# Designing a minibinder for an SCP2 domain-containing protein

The target is an SCP2 domain-containing protein from Chloroflexota, possibly just one domain of it.

Target sequence: MSPNIDEMMQRLPTAFDPDRAQGVKADVQFDFTSDGGKKYVVHIAENGCTVEEGEIAAPDATLIASQATYQAVMEGQLNVATAFMTGKLKVKGNMQLMMRFQQIFHRL

Starting binder sequence: DEEIEKEVEEIGELFLNYYKKNPELFDSDNSPEDEFYFFLSLFISLDEIEKHSEIVKRIAKKYIEKIENQ

All structures and outcomes here are computed rather than measured, with each change judged by how it affects a predicted interface.

## The binder's second helix and the loop before it

Is F38Q predicted to help or hurt? It hurts badly. In the starting design, our first reference, Phe38 lies on the binder's second helix among the target's Phe84, Val91, Met95, Met98 and Met99. With glutamine there, the binder can no longer be placed reliably. A polar amide is probably a poor substitute for a ring in such oily surroundings.

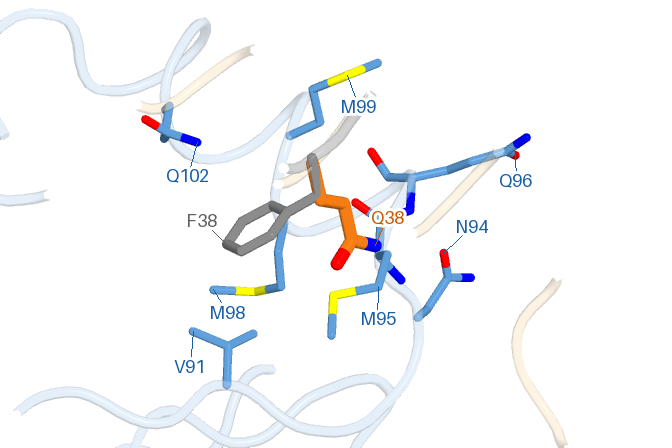
F38Q laid onto the reference pose near the target's Val91, Met95, Met98 and Met99, with the old side chain gray, the new one orange and target residues blue. Dashes in these pictures mark polar contacts in a single prediction; some don't hold up in repeat predictions, and the text doesn't count them.

What verdict would you give F38Y? Unfavourable: predicted binding goes down, though less than with glutamine. Tyrosine reaches the same target residues as phenylalanine, and the binder's Leu42 picks up Val80. However, binder Asn30 loses its hydrogen bond to the Met95 backbone, and Phe43 lets go of Met85. The pocket seems to accept the ring but not the added hydroxyl, which is costly to bury without a partner.

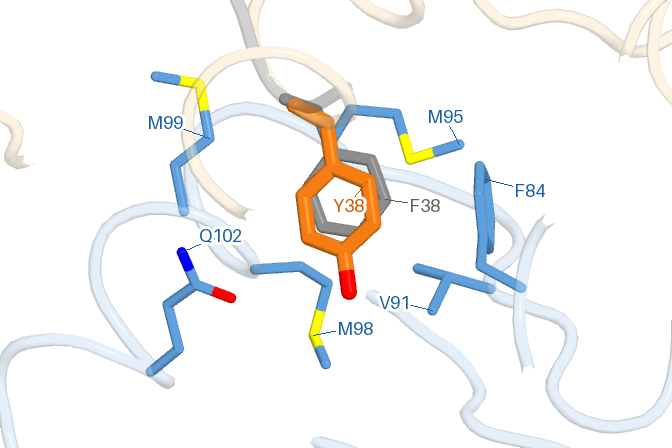
F38Y among the target's Phe84, Val91, Met95, Met98 and Met99.

If the reference acquires E35L, which way is binding expected to move? Upward, and this candidate becomes the reference. Position 35, also on the second helix, rests against the target's Met95 before and after. Leucine likely makes a better neighbour for that nonpolar side chain than a charged glutamate does. The gain comes even though binder Asp34 loses its hold on Gln96.

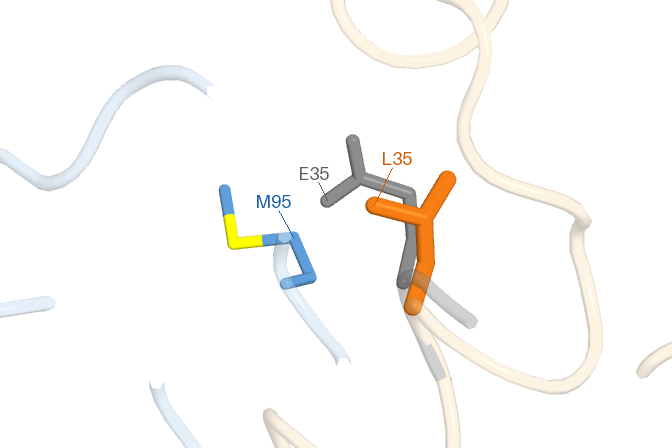
E35L beside the target's Met95.

If we make N30Y, do we lose predicted affinity? Yes, a great deal. Asn30, in the loop before the second helix, hydrogen-bonds to the backbone of the target's Gly93 and Met95. Tyrosine keeps only the Gly93 bond and leans against both residues. Binder Asp34 regains Gln96, but Leu14 leaves Met85. A bulky ring may simply sit badly this close to the target's backbone.

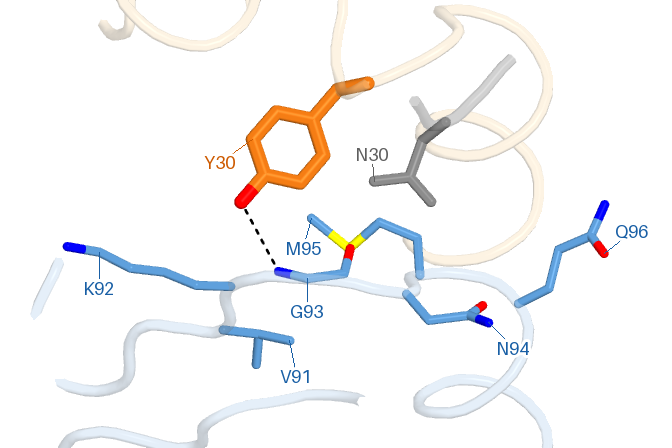
N30Y next to the target's Gly93, Asn94 and Met95.

Does L42I help or hurt in the prediction? It hurts. Both side chains reach from the second helix to the target's Ala81 and Phe84, so the contacts don't explain the drop. Isoleucine branches closer to the backbone and is less comfortable in a helix, which could spoil the fit.

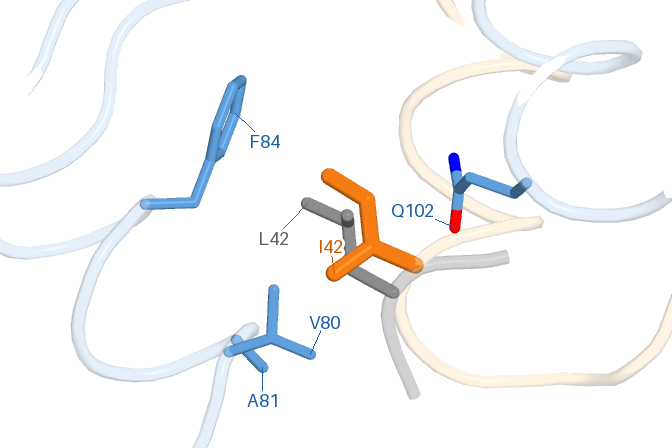
L42I near the target's Val80, Ala81 and Phe84.

How would you judge L35R together with F39Q? Very unfavourable: expected binding falls sharply, and no dependable arrangement of the complex emerges. In the reference, binder Leu35 covers the target's Met95, while Phe39, one turn along, covers Phe84 and Met85. Putting a charge and an amide against this nonpolar surface is the probable cause, though we can't divide the blame.

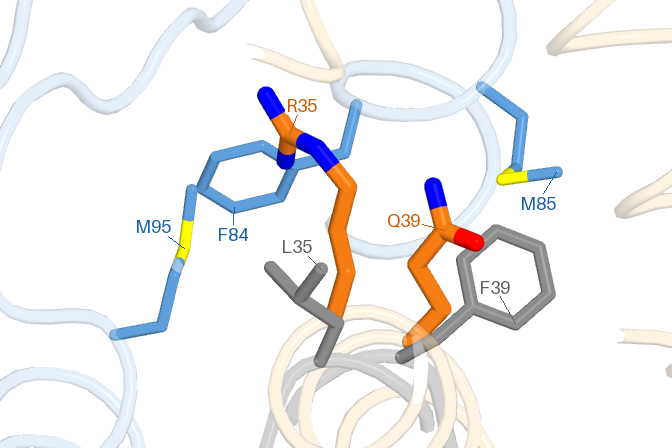
L35R and F39Q with the target's Phe84, Met85 and Met95.

Suppose the reference takes on N22H and N30S: where does predicted binding go? Far upward, and both changes carry forward. Position 22, in the binder's loop, has no lasting contact as either residue. Ser30 keeps the hydrogen bond to the target's Gly93 backbone but gives up Met95.

Elsewhere in the loop, binder Leu25 now meets Met85, Phe26 meets Phe84 and Asp27 meets Lys92, while Tyr18 on the first helix loses Phe84. A smaller residue at 30 may let the loop settle against the target, which would also fit the result with tyrosine. Still, His22 could be contributing by reshaping the loop.

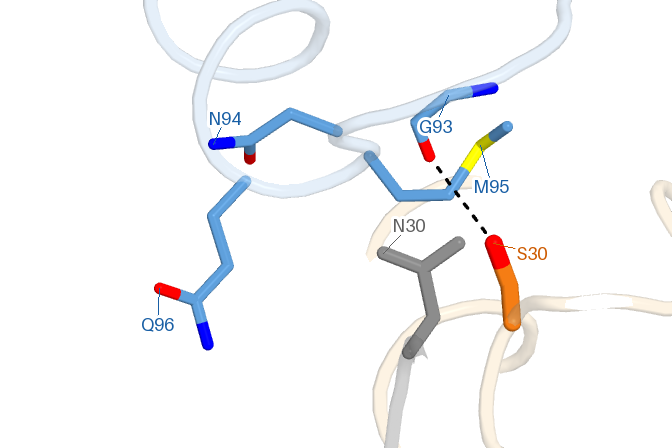
N30S alongside the target's Gly93, Asn94, Met95 and Gln96.

Do L35F and Y37P together cost us affinity? Yes, the predicted loss is large. Binder position 35 still touches the target's Met95, and 37 still touches Met99. But the binder sits differently, with Tyr18 and Leu25 coming off Met85 and Phe26 off Phe84. Proline cannot donate a helical backbone hydrogen bond and may distort the second helix, although the larger ring at 35 could also be responsible.

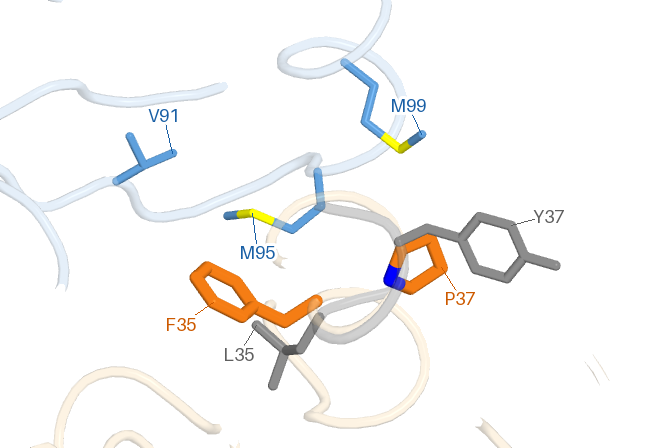
L35F and Y37P near the target's Val91, Met95 and Met99.

## The flanking helices and the surface around the target's Met85

Is the pairing of L14A and L46M expected to help or hurt? It hurts considerably. On the binder's first helix, Leu14 reaches the target's Met85, while alanine falls short. On the third helix, Met46 keeps leucine's contacts with Met99 and Gln103 but drops Arg100.

Binder Glu50 gains a hydrogen bond to Gln103, but Asp47 loses its own, Asp27 loses its bond to the Gly93 backbone, and Ser41 leaves Met99. The interface appears to loosen on both flanks, and either change could be the main cause.

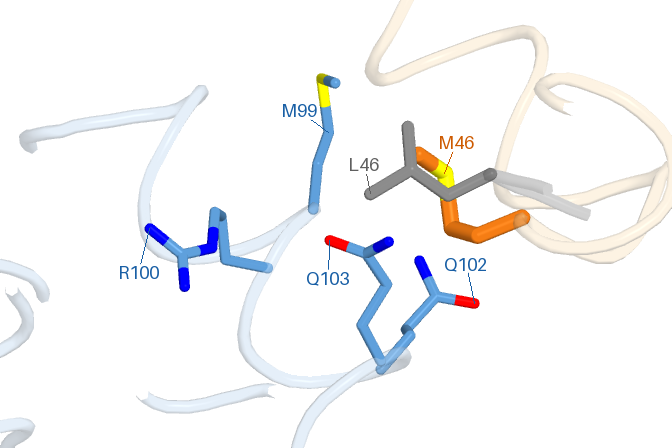
L46M by the target's Met99, Arg100 and Gln103.

What is the verdict on L14F with F39L? Strongly unfavourable, with modelled binding well down. Binder position 14 still touches the target's Met85, but Leu39 holds only Phe84, where Phe39 also held Met85. Binder Leu25 loses Met85 too, Asp27 loses Met95 and Tyr37 loses Met99. In return, Tyr18 regains Phe84 and Ser30 engages Met95. Moving the ring from 39 to 14 preserves the composition, but apparently not the shape that fits around Met85.

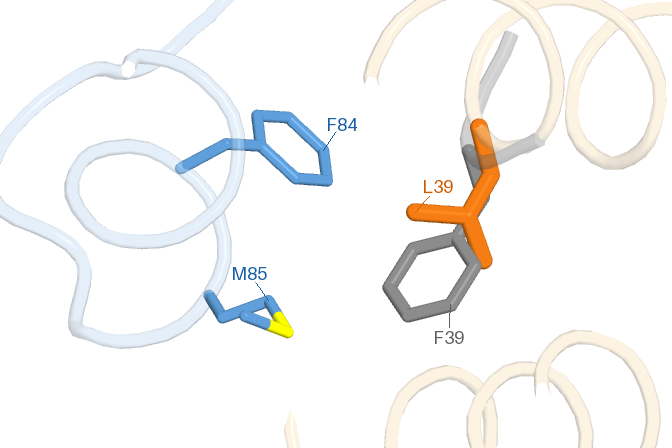
F39L facing the target's Phe84 and Met85.

With Y18L and L25Y added to the reference, which direction does the prediction take? Upward, and this candidate is the new reference. On the binder's first helix, Leu18 touches both Phe84 and Met85 of the target, where tyrosine touched only Met85. In the loop, Tyr25 extends beyond leucine's contact with Met85 to Thr86 and Gly87. Binder Leu14 no longer reaches Met85. Broader coverage of this end of the target helix plausibly explains the gain, and the credit belongs to the pair.

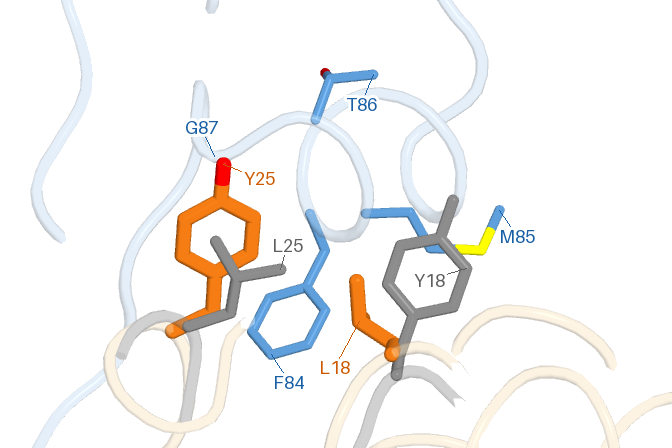
Y18L and L25Y around the target's Phe84, Met85, Thr86 and Gly87.

## Positions away from the contact surface

If we make P32L and Q70N, does computed affinity fall? Yes, steeply, and the binder's position on the target becomes uncertain. Neither Pro32, at the start of the second helix, nor Gln70, at the binder's tail, has a stable target contact, so contacts offer no explanation. Proline often suits the first turn of a helix, and replacing it might unsettle the neighbouring loop, but that is a guess.

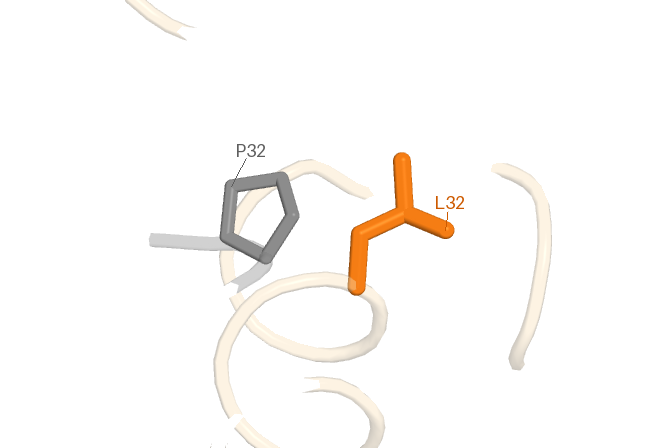
P32L laid onto the reference pose, with no target residue near enough to draw.

Does E7F help or hurt predicted binding? Neither, and the reference stays. Position 7, early in the binder's first helix, makes no consistent contact with the target as glutamate or phenylalanine. A hydrophobic ring presumably adds little when there is no target surface within reach.

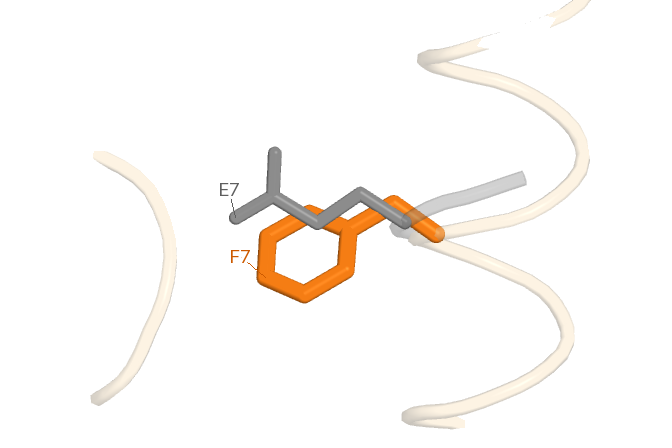
E7F, with no target residue close enough to be shown.

## The central helix and its neighbouring loops

What verdict fits D27N combined with F38Y? Very unfavourable: predicted binding drops far, with no trustworthy placement of the binder. In the reference, the loop's Asp27 lies against the target's Lys92 and Met95 and hydrogen-bonds to the Gly93 backbone, while Phe38 fills the nonpolar pocket. F38Y has already hurt on its own in the starting design, so it is a likely contributor. Removing a negative charge near Lys92 may add to the damage.

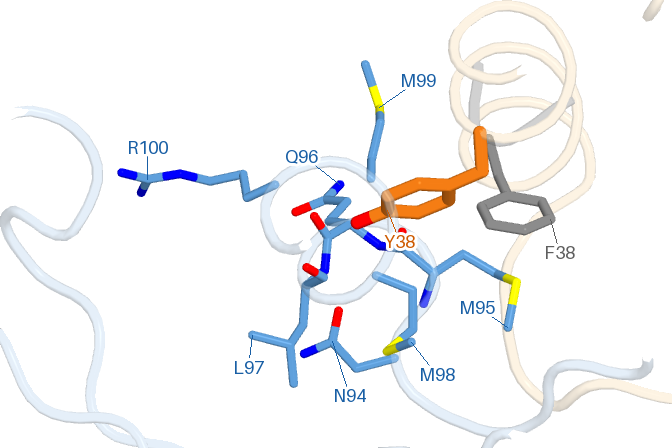
F38Y laid onto the reference pose near the target's Met95, Met98 and Met99.

If the reference acquires L42W and D47S, where should binding move? A long way down, by the prediction. Binder Trp42 keeps the target's Ala81 and reaches Val80, Leu89 and Gln102, but loses Phe84, as does Phe38. On the third helix, Ser47 gives up aspartate's salt bridge with Arg20 and hydrogen bond to Gln103. The large ring may push the core apart just as a polar anchor disappears, and the two effects can't be separated.

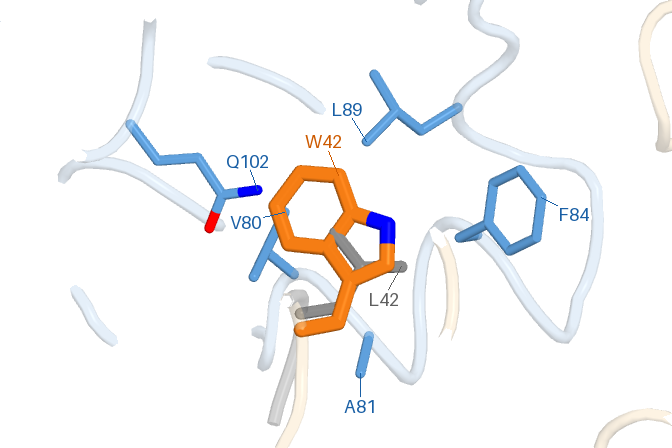
L42W among the target's Val80, Ala81, Phe84, Leu89 and Gln102.

Do we give up affinity with Y25E and F26L? Yes, it is predicted to fall. In the binder's loop, Glu25 retains only the target's Gly87, losing tyrosine's contacts with Met85 and Thr86. Leu26 still touches Phe84, as phenylalanine did. Binder Leu14 returns to Met85, and Asp34 loses the hydrogen bond to Gln96 that it makes in this reference. Replacing both rings probably leaves this nonpolar surface less well covered.

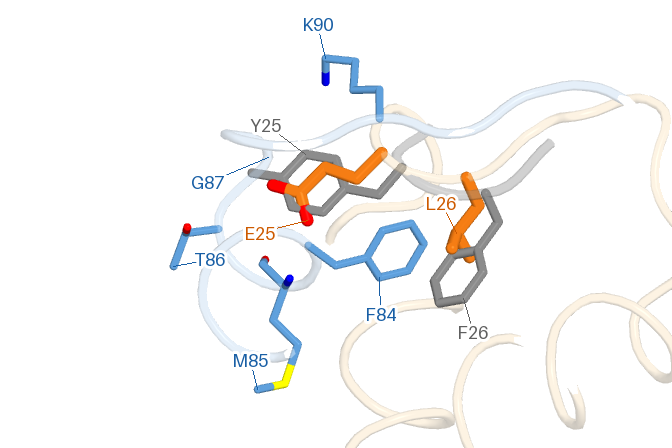
Y25E and F26L near the target's Phe84, Met85, Thr86 and Gly87.

## What the target wants from a binder

The best design overall carries Y18L, N22H, L25Y, N30S and E35L. It has a confidently modelled interface and is predicted to bind far better than the start.

Final binder sequence: DEEIEKEVEEIGELFLNLYKKHPEYFDSDSSPEDLFYFFLSLFISLDEIEKHSEIVKRIAKKYIEKIENQ

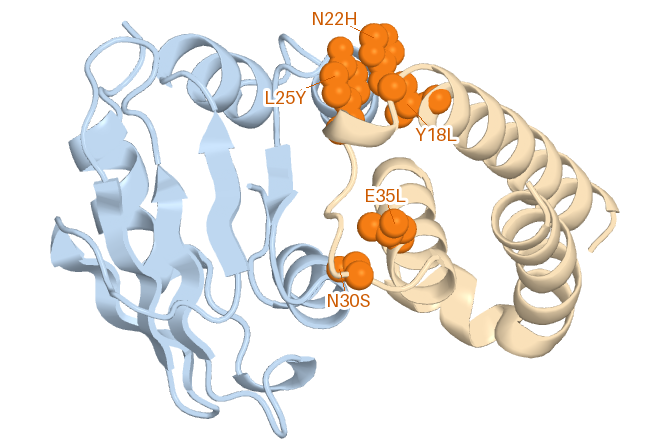
The final complex, with the target pale blue, the binder pale orange and the side chains that differ from the start shown as orange spheres.

The predictions favor a closely fitted hydrophobic core on the binder's second helix. Phe38 sits among the target's Phe84, Val91, Met95, Met98 and Met99, and is preferred to both tyrosine and glutamine. Leucine does better than isoleucine at 42, and better than glutamate at 35, against Met95. Binder Phe39 and Phe43 complete the core around the target's Ala81, Phe84 and Met85.

Around that core, the favored design covers the target's Phe84 to Gly87 with Leu18, Tyr25 and Phe26. Small polar residues, Ser30 and Asp27, bond to the Gly93 backbone. On the other flank, binder Leu46 rests against Arg100 and Gln103, and Asp47 pairs with Arg20. Several of these preferences rest on paired changes, so they are less certain individually.

The predictions argue against polar groups in the core and a bulky ring at 30. More tentatively, they disfavor tryptophan at 42, proline at 37, and the loss of Pro32 or the aspartates at 27 and 47.